The starting design is a 90-residue minibinder that lays several β-strands and their connecting loops against a bacterial four-helix-bundle protein of the PA2169 family. All the structures and outcomes here are computed predictions, judged at the binding interface, and none has been measured.

Target sequence: MDNDNAVSVLNNLIETCKDGELGFKTAAEGLTNPALKAKFLEYASQRAEFARALQGEVRSLGADPEKSGSVSGTLHRGWLDVKSAVTGRNDHAILAEAERGEDVAKAAYESAVKETLPASTSTLIQQQAVKVRAAHDHVRDARDREKTTTH

Starting design: EPPRRLTILYNRRTHMAIVEVDGRVVAVFNGARIRVYERDGRVFLRQRGKRLELAGVRRVKEDEEDVEYERIFKSSEDVDRFLAEILRLQ

The predicted pose of the binder on its target:
């Protein structure tokens, strides 16, 4: 409805995705399980791709994403402890921090889909939300398996 | 039962608010019309013209962009009631 609201929602999701990209990259550096490391790098690439698509949507609404979402600070507390977990080289701890970061992303997309948005914006956000939920669930399952896993 | 910790992390630039209970995210508010603000030592959440006083919530951390608020609850029942009031604003 209001393009200012749609741009605000999109900019919040852009920041969420950029935090996730950095968070997954940082977590991957510390993970010892090579399959998990590779998957986290895939998720980091996915979040970079999501951010670019959201920025494109901001532009299609007539706004400048660099101006509207150029603030650098980290909003999300879920990824704050991932660097500490990485230095401990404990895959379960790293996965727990990643799951906390993905809780924020999942909740942010769930909030965004409740907003009244232009059709193209809503479609894009809904498509990304499916994949964010899948990534969250995979990270949660990997954390739980790490306690019992052989590889 | 152990005390329950509710926190709200609010970014003053983007106006995104993240609500956690015991470190677990339970709600996120994002949109152009969200505000968390202080008046006369009390904290409020406003969305789309609706306002809720966040009774007992206190600022515990602040930097250039972020403000963190906290309230400790004695029981799960009390935090669940408080959270239900917050969620009605979504």
């Amino acid at each position: 409805m209001d393009n200012d609201n749609a741009v605000s929602v999109l900019n919040n999701l852009i920041e969420t995705c950029k935090d996730g990209e950095l968070g997954f990259k940082t977590a991957a550096e510390g993970l010892t399980n090579p399959a998990l490391k590779a998957k986290f790098l895939e998720y980091a690439s996915q979040r970079a791709e999501f951010a670019r698509a959201l920025q494109g949507e901001v532009r299609s609404l007539g706004a400048d994403p660099e101006k509207s979402g150029s603030v650098s600070g980290t909003l999300h507390r879920g990824w704050l402890d991932v660097k500490s977990a990485v230095t401990g080289r404990n895959d379960h701890a790293i996965l727990a921090e990643a799951e906390r970061g993905e809780d924020v992303a999942k909740a942010a997309y769930e909030s965004a889909v409740k907003e009244t948005l232009p059709a193209s914006t809503s479609t894009l956000i809904q498509q990304q939300a499916v994949k964010v939920r899948a990534a969250h669930d995979h990270v949660r399952d990997a954390r739980d398996r790490e306690k019992t896993t052989t590889h | 039962e152990p005390p329950r910790r509710l926190t709200i992390l609010y970014n003053r630039r983007t106006h995104m608010a993240i609500v956690e209970v015991d470190g677990r995210v339970v709600a996120v508010f994002n949109g152009a019309r969200i505000r968390v603000y202080e008046r006369d030592g009390r904290v409020f959440l406003r969305q789309r013209g609706k306002r809720l006083e966040l009774a007992g919530v206190r600022r515990v951390k602040e930097d250039e962009e972020d403000v963190e608020y906290e309230r400790i609850f004695k029981s799960s029942e009390d935090v669940d009631r408080f959270l239900a009031e917050i969620l009605r604003l979504q």

The binder's third strand runs along a target helix, with V25 against target D103 and V104, and V28 against target A107 and A108. In the loop that follows, binder N30 rests on target N12 and hydrogen-bonds to S111 and the backbone of A108. Binder M16 and I18 cover target L75 and H76, while binder R33, R48 and E68 form salt bridges with target D2, E115 and R77, respectively.

## Mutant 1: N11L

In silico, N11L should lower affinity for the target. Binder N11 sits in the first strand and has no stable partner on the target, yet with leucine there the complex can no longer be modelled with confidence. The contacts do not explain this, though the polar amide may matter to the binder's own structure. The starting design remains the best design so far.

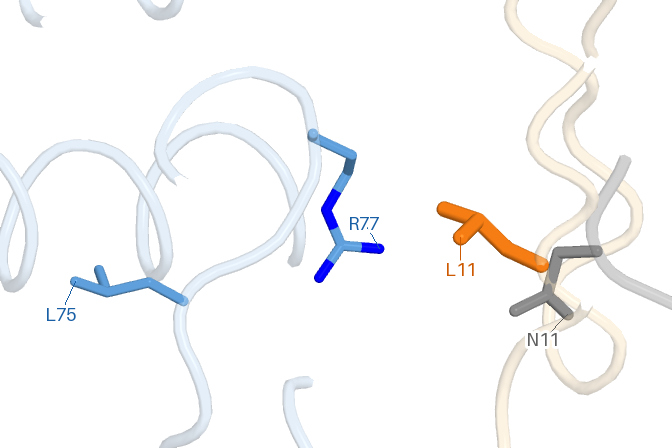
Binder mutation N11L, with the old side chain in gray, the new one in orange and target L75 and R77 in blue. Only one of the repeated predictions is pictured each time, with dashes for its possible hydrogen bonds; a bond that most other predictions lack is treated as absent in the text.

## Mutant 2: E65Y

Predicted affinity comes out about flat for E65Y. The glutamate, in a binder loop, only grazes target V71, whereas tyrosine packs against it. An aromatic ring is a reasonable partner for valine, but this small patch apparently adds little, and the mutation is not kept.

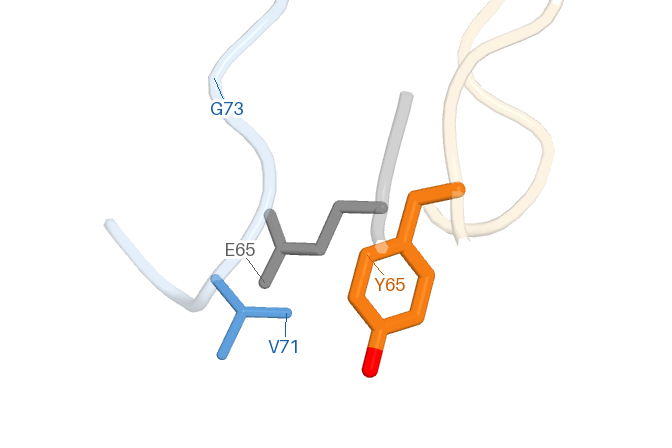
Binder mutation E65Y with target V71 and G73.

## Mutant 3: N30Q

With N30Q, the modelled complex seems more tightly bound. In this binder loop, glutamine preserves what asparagine had: packing against target N12 and hydrogen bonds to S111 and the A108 backbone. It also reaches target V9 and adds a hydrogen bond to N12. The extra methylene probably lets the amide span the two target helices more fully.

Elsewhere, binder V28 gains packing against target S111, binder A32 meets target D4, and binder R13 forms a salt bridge with target E66. This mutant becomes the best design so far.

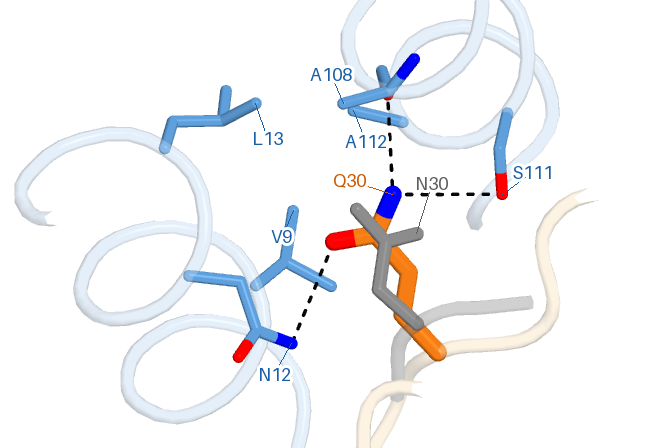
Binder mutation N30Q with target V9, N12, A108 and S111.

## Mutant 4: D63R

For D63R, predicted affinity is essentially unaltered from that of the N30Q design. Neither aspartate nor arginine makes a lasting contact with the target from this binder loop, which is presumably why even a charge reversal goes unnoticed. D63 stays.

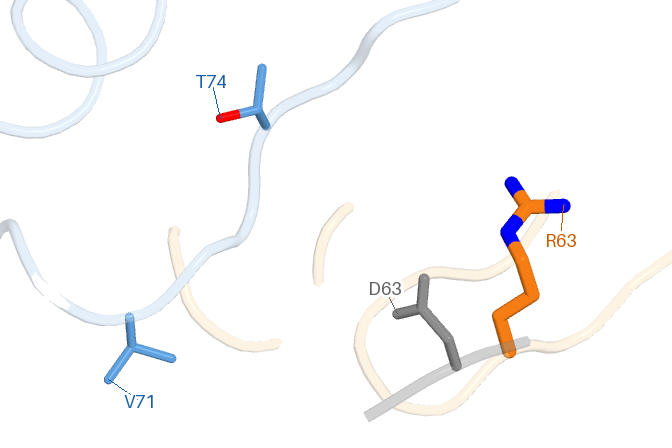
Binder mutation D63R with target V71 and T74.

## Mutant 5: G23S

By calculation, G23S should not appreciably alter affinity. In the best design so far, this loop glycine only brushes target R100, and serine makes a hydrogen bond to it. Meanwhile, the salt bridge from binder R13 to target E66 is lost. The two changes may cancel, or both may be worth little in competition with water. The mutation is set aside.

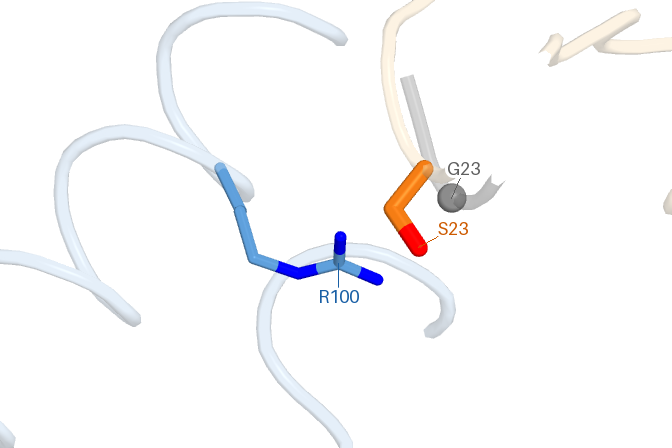
Binder mutation G23S with target R100.

## Mutant 6: D63S

The affinity prediction stays about level for D63S. Serine finds no steady partner on the target, just as aspartate and arginine find none. With acidic, basic and small neutral side chains faring alike, this binder loop position seems to contribute little, and D63 is again retained.

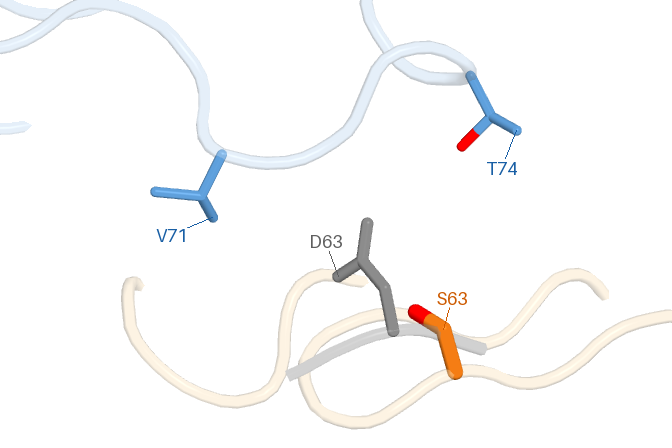
Binder mutation D63S with target V71 and T74.

## Mutant 7: E68Y

With E68Y, the predicted complex seems about as tightly bound as before. The glutamate, on the binder's eighth strand, forms a salt bridge with target R77, and tyrosine trades that for a glancing contact with target L80. Binder R24 also loses its salt bridges to target E99 and D103, while escaping the like charge of target R143. Relief of that repulsion may offset some of the loss, but the contacts do not fully account for so little change. E68 stays.

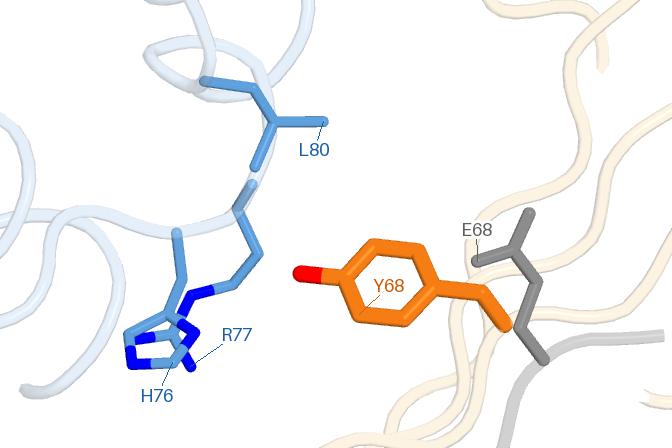
Binder mutation E68Y with target H76, R77 and L80.

## Mutant 8: G31L

Predicted affinity is compromised by G31L. Binder G31 follows Q30 in the loop and lies in light contact with target N5, S8, V9 and N12, all on one face of a helix. With leucine, the binder has no reliable placement on the target. The likely reason is that the loop passes too close to the helix to fit a bulky side chain. The mutation is dropped.

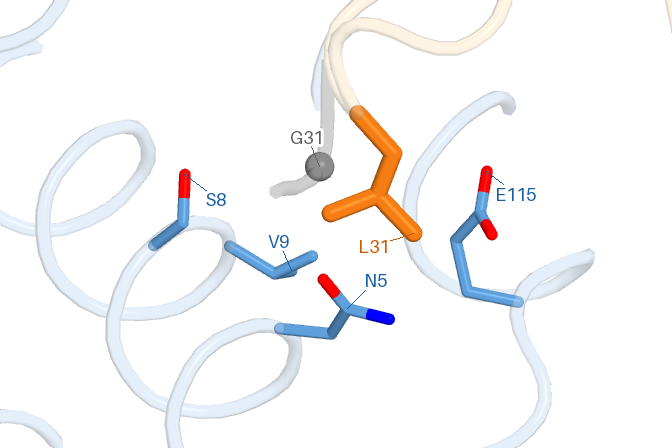
Binder mutation G31L with target N5, S8, V9 and E115.

## Mutant 9: G31N

In silico, G31N should lower affinity by a large margin. Asparagine might seem a better match for polar target residues such as N5 and S8, but glycine's light contacts again give way to a complex that cannot be placed confidently. Since a polar and a hydrophobic replacement both do badly, I suspect the position needs either glycine's small size or the backbone angles it can adopt. The N30Q design remains the best design so far.

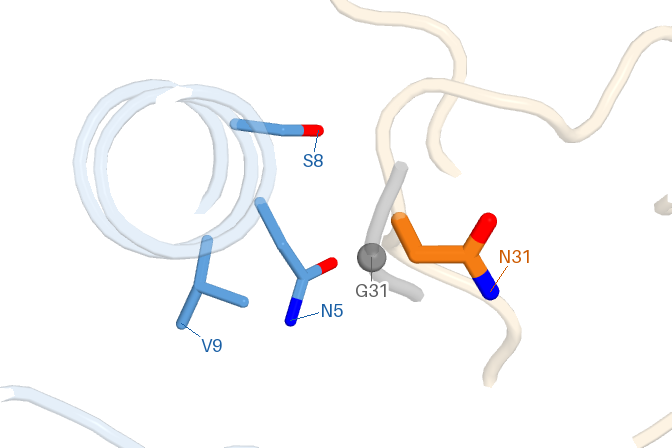
Binder mutation G31N with target N5, S8 and V9.

## Mutant 10: K61W

Computed affinity is roughly flat for K61W. On the binder's seventh strand, neither lysine nor tryptophan engages the target consistently, so the large ring has no evident surface to work with. The backbone hydrogen bond from binder V28 to target S111 and the packing of binder A32 against target D4 both disappear, at no clear cost. The mutation is not carried forward.

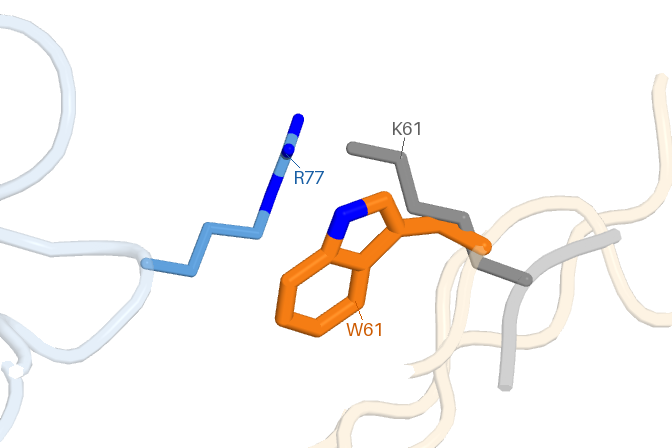
Binder mutation K61W with target R77.

## Mutant 11: Q30G

With Q30G, the modelled complex seems more loosely bound. Glycine removes the binder side chain that lies against target V9 and N12 and hydrogen-bonds to N12, S111 and the A108 backbone, and no convincing binding arrangement remains. It may also make the loop more flexible. The order of glutamine, then asparagine, then glycine suggests that this site rewards an amide with enough reach to engage both helices. Q30 stays.

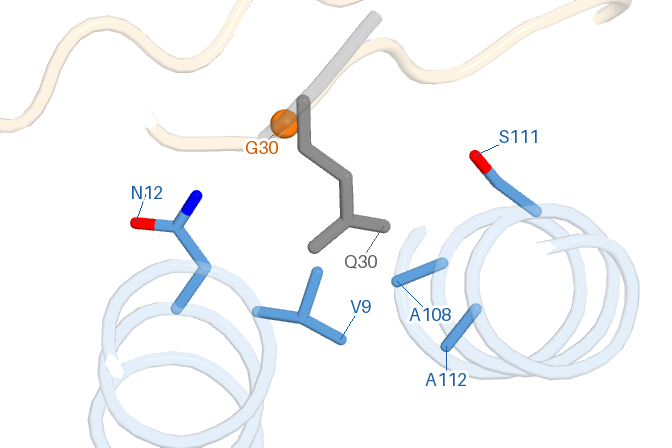
Binder mutation Q30G with target V9, N12, A108 and S111.

## Mutant 12: M16V

Predicted affinity is improved by M16V. In the best design so far, this methionine on the binder's second strand leans on target N12. Valine packs against target T74 and L75 instead, and the binder shifts on the target. A short, β-branched side chain suits a strand, and it may let the sheet settle more snugly against that target loop.

Binder V28 now reaches target L75 too, and binder Q30 exchanges its packing against target N12 for packing against S111. There are apparent costs: binder R13 loses salt bridges to target E15 and E66, and binder R24 approaches the like charge of target R100. The gain may therefore belong to the new fit as a whole. M16V + N30Q becomes the best design so far.

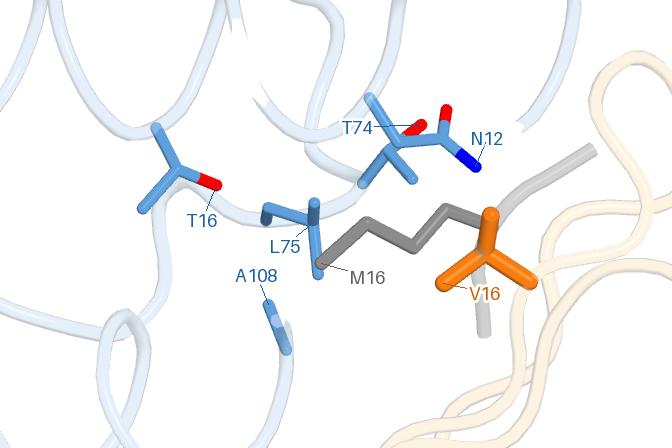
Binder mutation M16V with target N12, T74 and L75.

## Mutant 13: Q90H

By calculation, Q90H should lower affinity for the target. The binder's C-terminal glutamine both hydrogen-bonds to target K114 and packs against it, while histidine keeps only the hydrogen bond. A flexible glutamine may lie along the lysine better than a rigid ring does.

Other contacts move as well, so the cause is uncertain. Binder I18 and V25 lose their packing against target R77 and V104, respectively, while binder V16 and A32 pick up target N12 and N5. Q90 is retained.

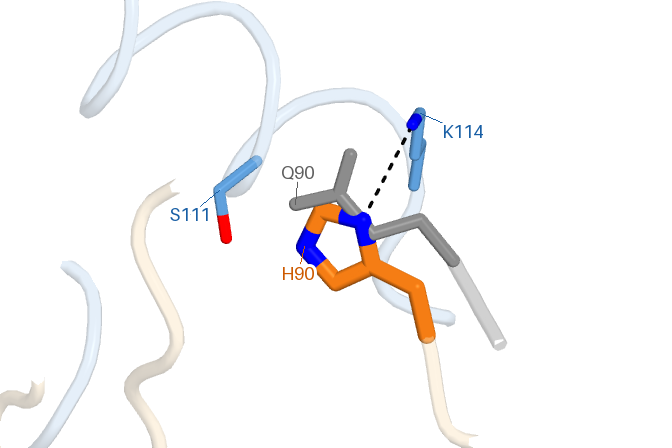
Binder mutation Q90H with target S111 and K114.

## Mutant 14: R24L

The affinity prediction falls sharply for R24L. From the binder's third strand, R24 forms salt bridges with target E99 and D103, despite having target R100 and R143 close by. Leucine offers this highly charged patch only hydrocarbon, and the binder no longer docks in a well-defined way. The lost bridges are probably not the whole story, since the E68Y mutant loses them with little effect. Placing a nonpolar group among those charges may carry its own penalty. R24 stays.

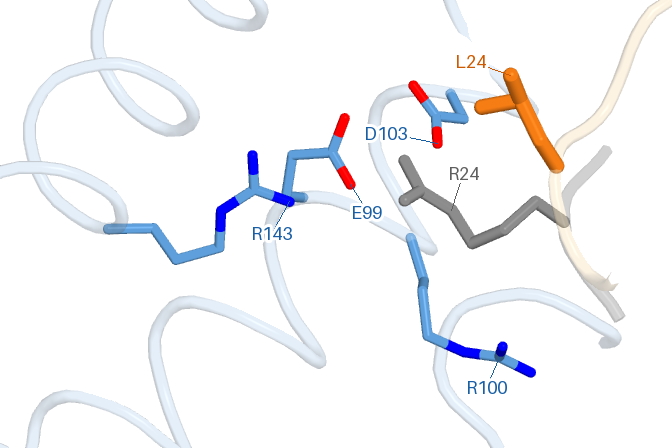
Binder mutation R24L with target E99, R100, D103 and R143.

## Mutant 15: V25A

With V25A, the predicted complex seems far more tightly bound. Alanine sits against the same target residues as valine, D103 and V104, so the smaller side chain may simply let the binder's third strand lie more comfortably on the helix.

Binder A32 gains packing against target N5 but loses a backbone hydrogen bond to target E115. Binder I18 and Q30 also give up packing against target R77 and S111, respectively. These exchanges do not explain the size of the gain. The mutation is kept.

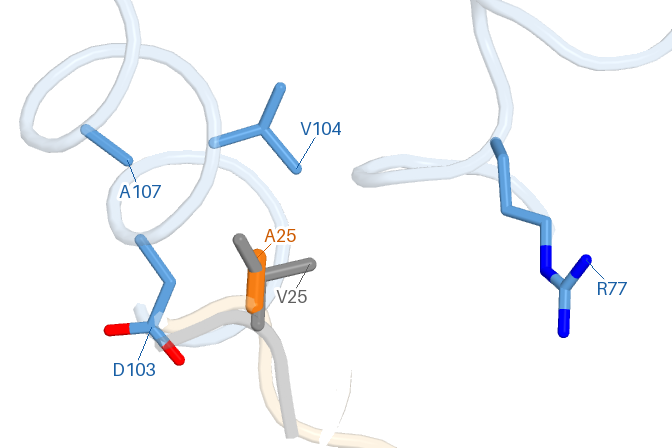
Binder mutation V25A with target D103, V104 and A107.

## The final design

The best design overall is M16V + V25A + N30Q. It is predicted to bind far better than the starting design, and its interface is modelled with confidence.

Final sequence: EPPRRLTILYNRRTHVAIVEVDGRAVAVFQGARIRVYERDGRVFLRQRGKRLELAGVRRVKEDEEDVEYERIFKSSEDVDRFLAEILRLQ

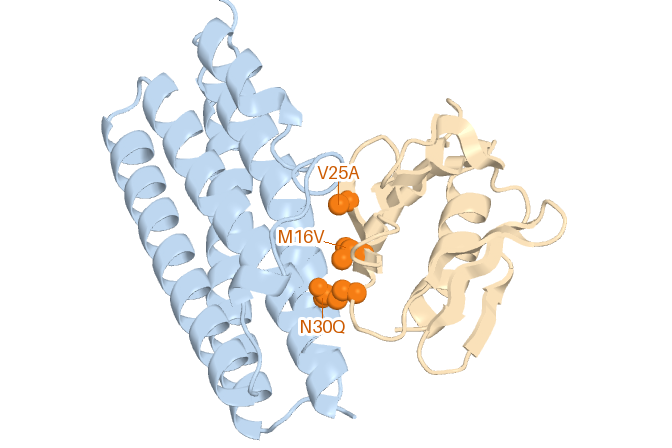
The whole final complex, with the target in pale blue, the binder in pale orange and the side chains changed by M16V + V25A + N30Q as orange spheres.

## What this target wants

The predictions favor compact nonpolar side chains where the binder's sheet meets the target: valine at 16, against target N12 and L75, and alanine at 25, against target D103 and V104. Binder I18 and V28 extend that surface onto target L75, A107 and A108, though neither is tested by mutation. In the adjoining binder loop, the preference is for glutamine at 30, linking target N12 to S111 and the A108 backbone, and glycine at 31, whose backbone hydrogen-bonds to target S8. Around this core, the models favor arginine at binder position 24, facing target E99 and D103, and glutamine at 90, beside target K114.

The changes to avoid, on these predictions, are adding a side chain at binder position 31, removing the one at 30, putting leucine in place of R24 or N11, and putting histidine at 90. The substitutions tried at binder positions 23, 61, 63, 65 and 68 make little difference, even when they add a contact. Expected affinity seems to depend more on a close fit of the central strands and loop than on extra contacts at the rim.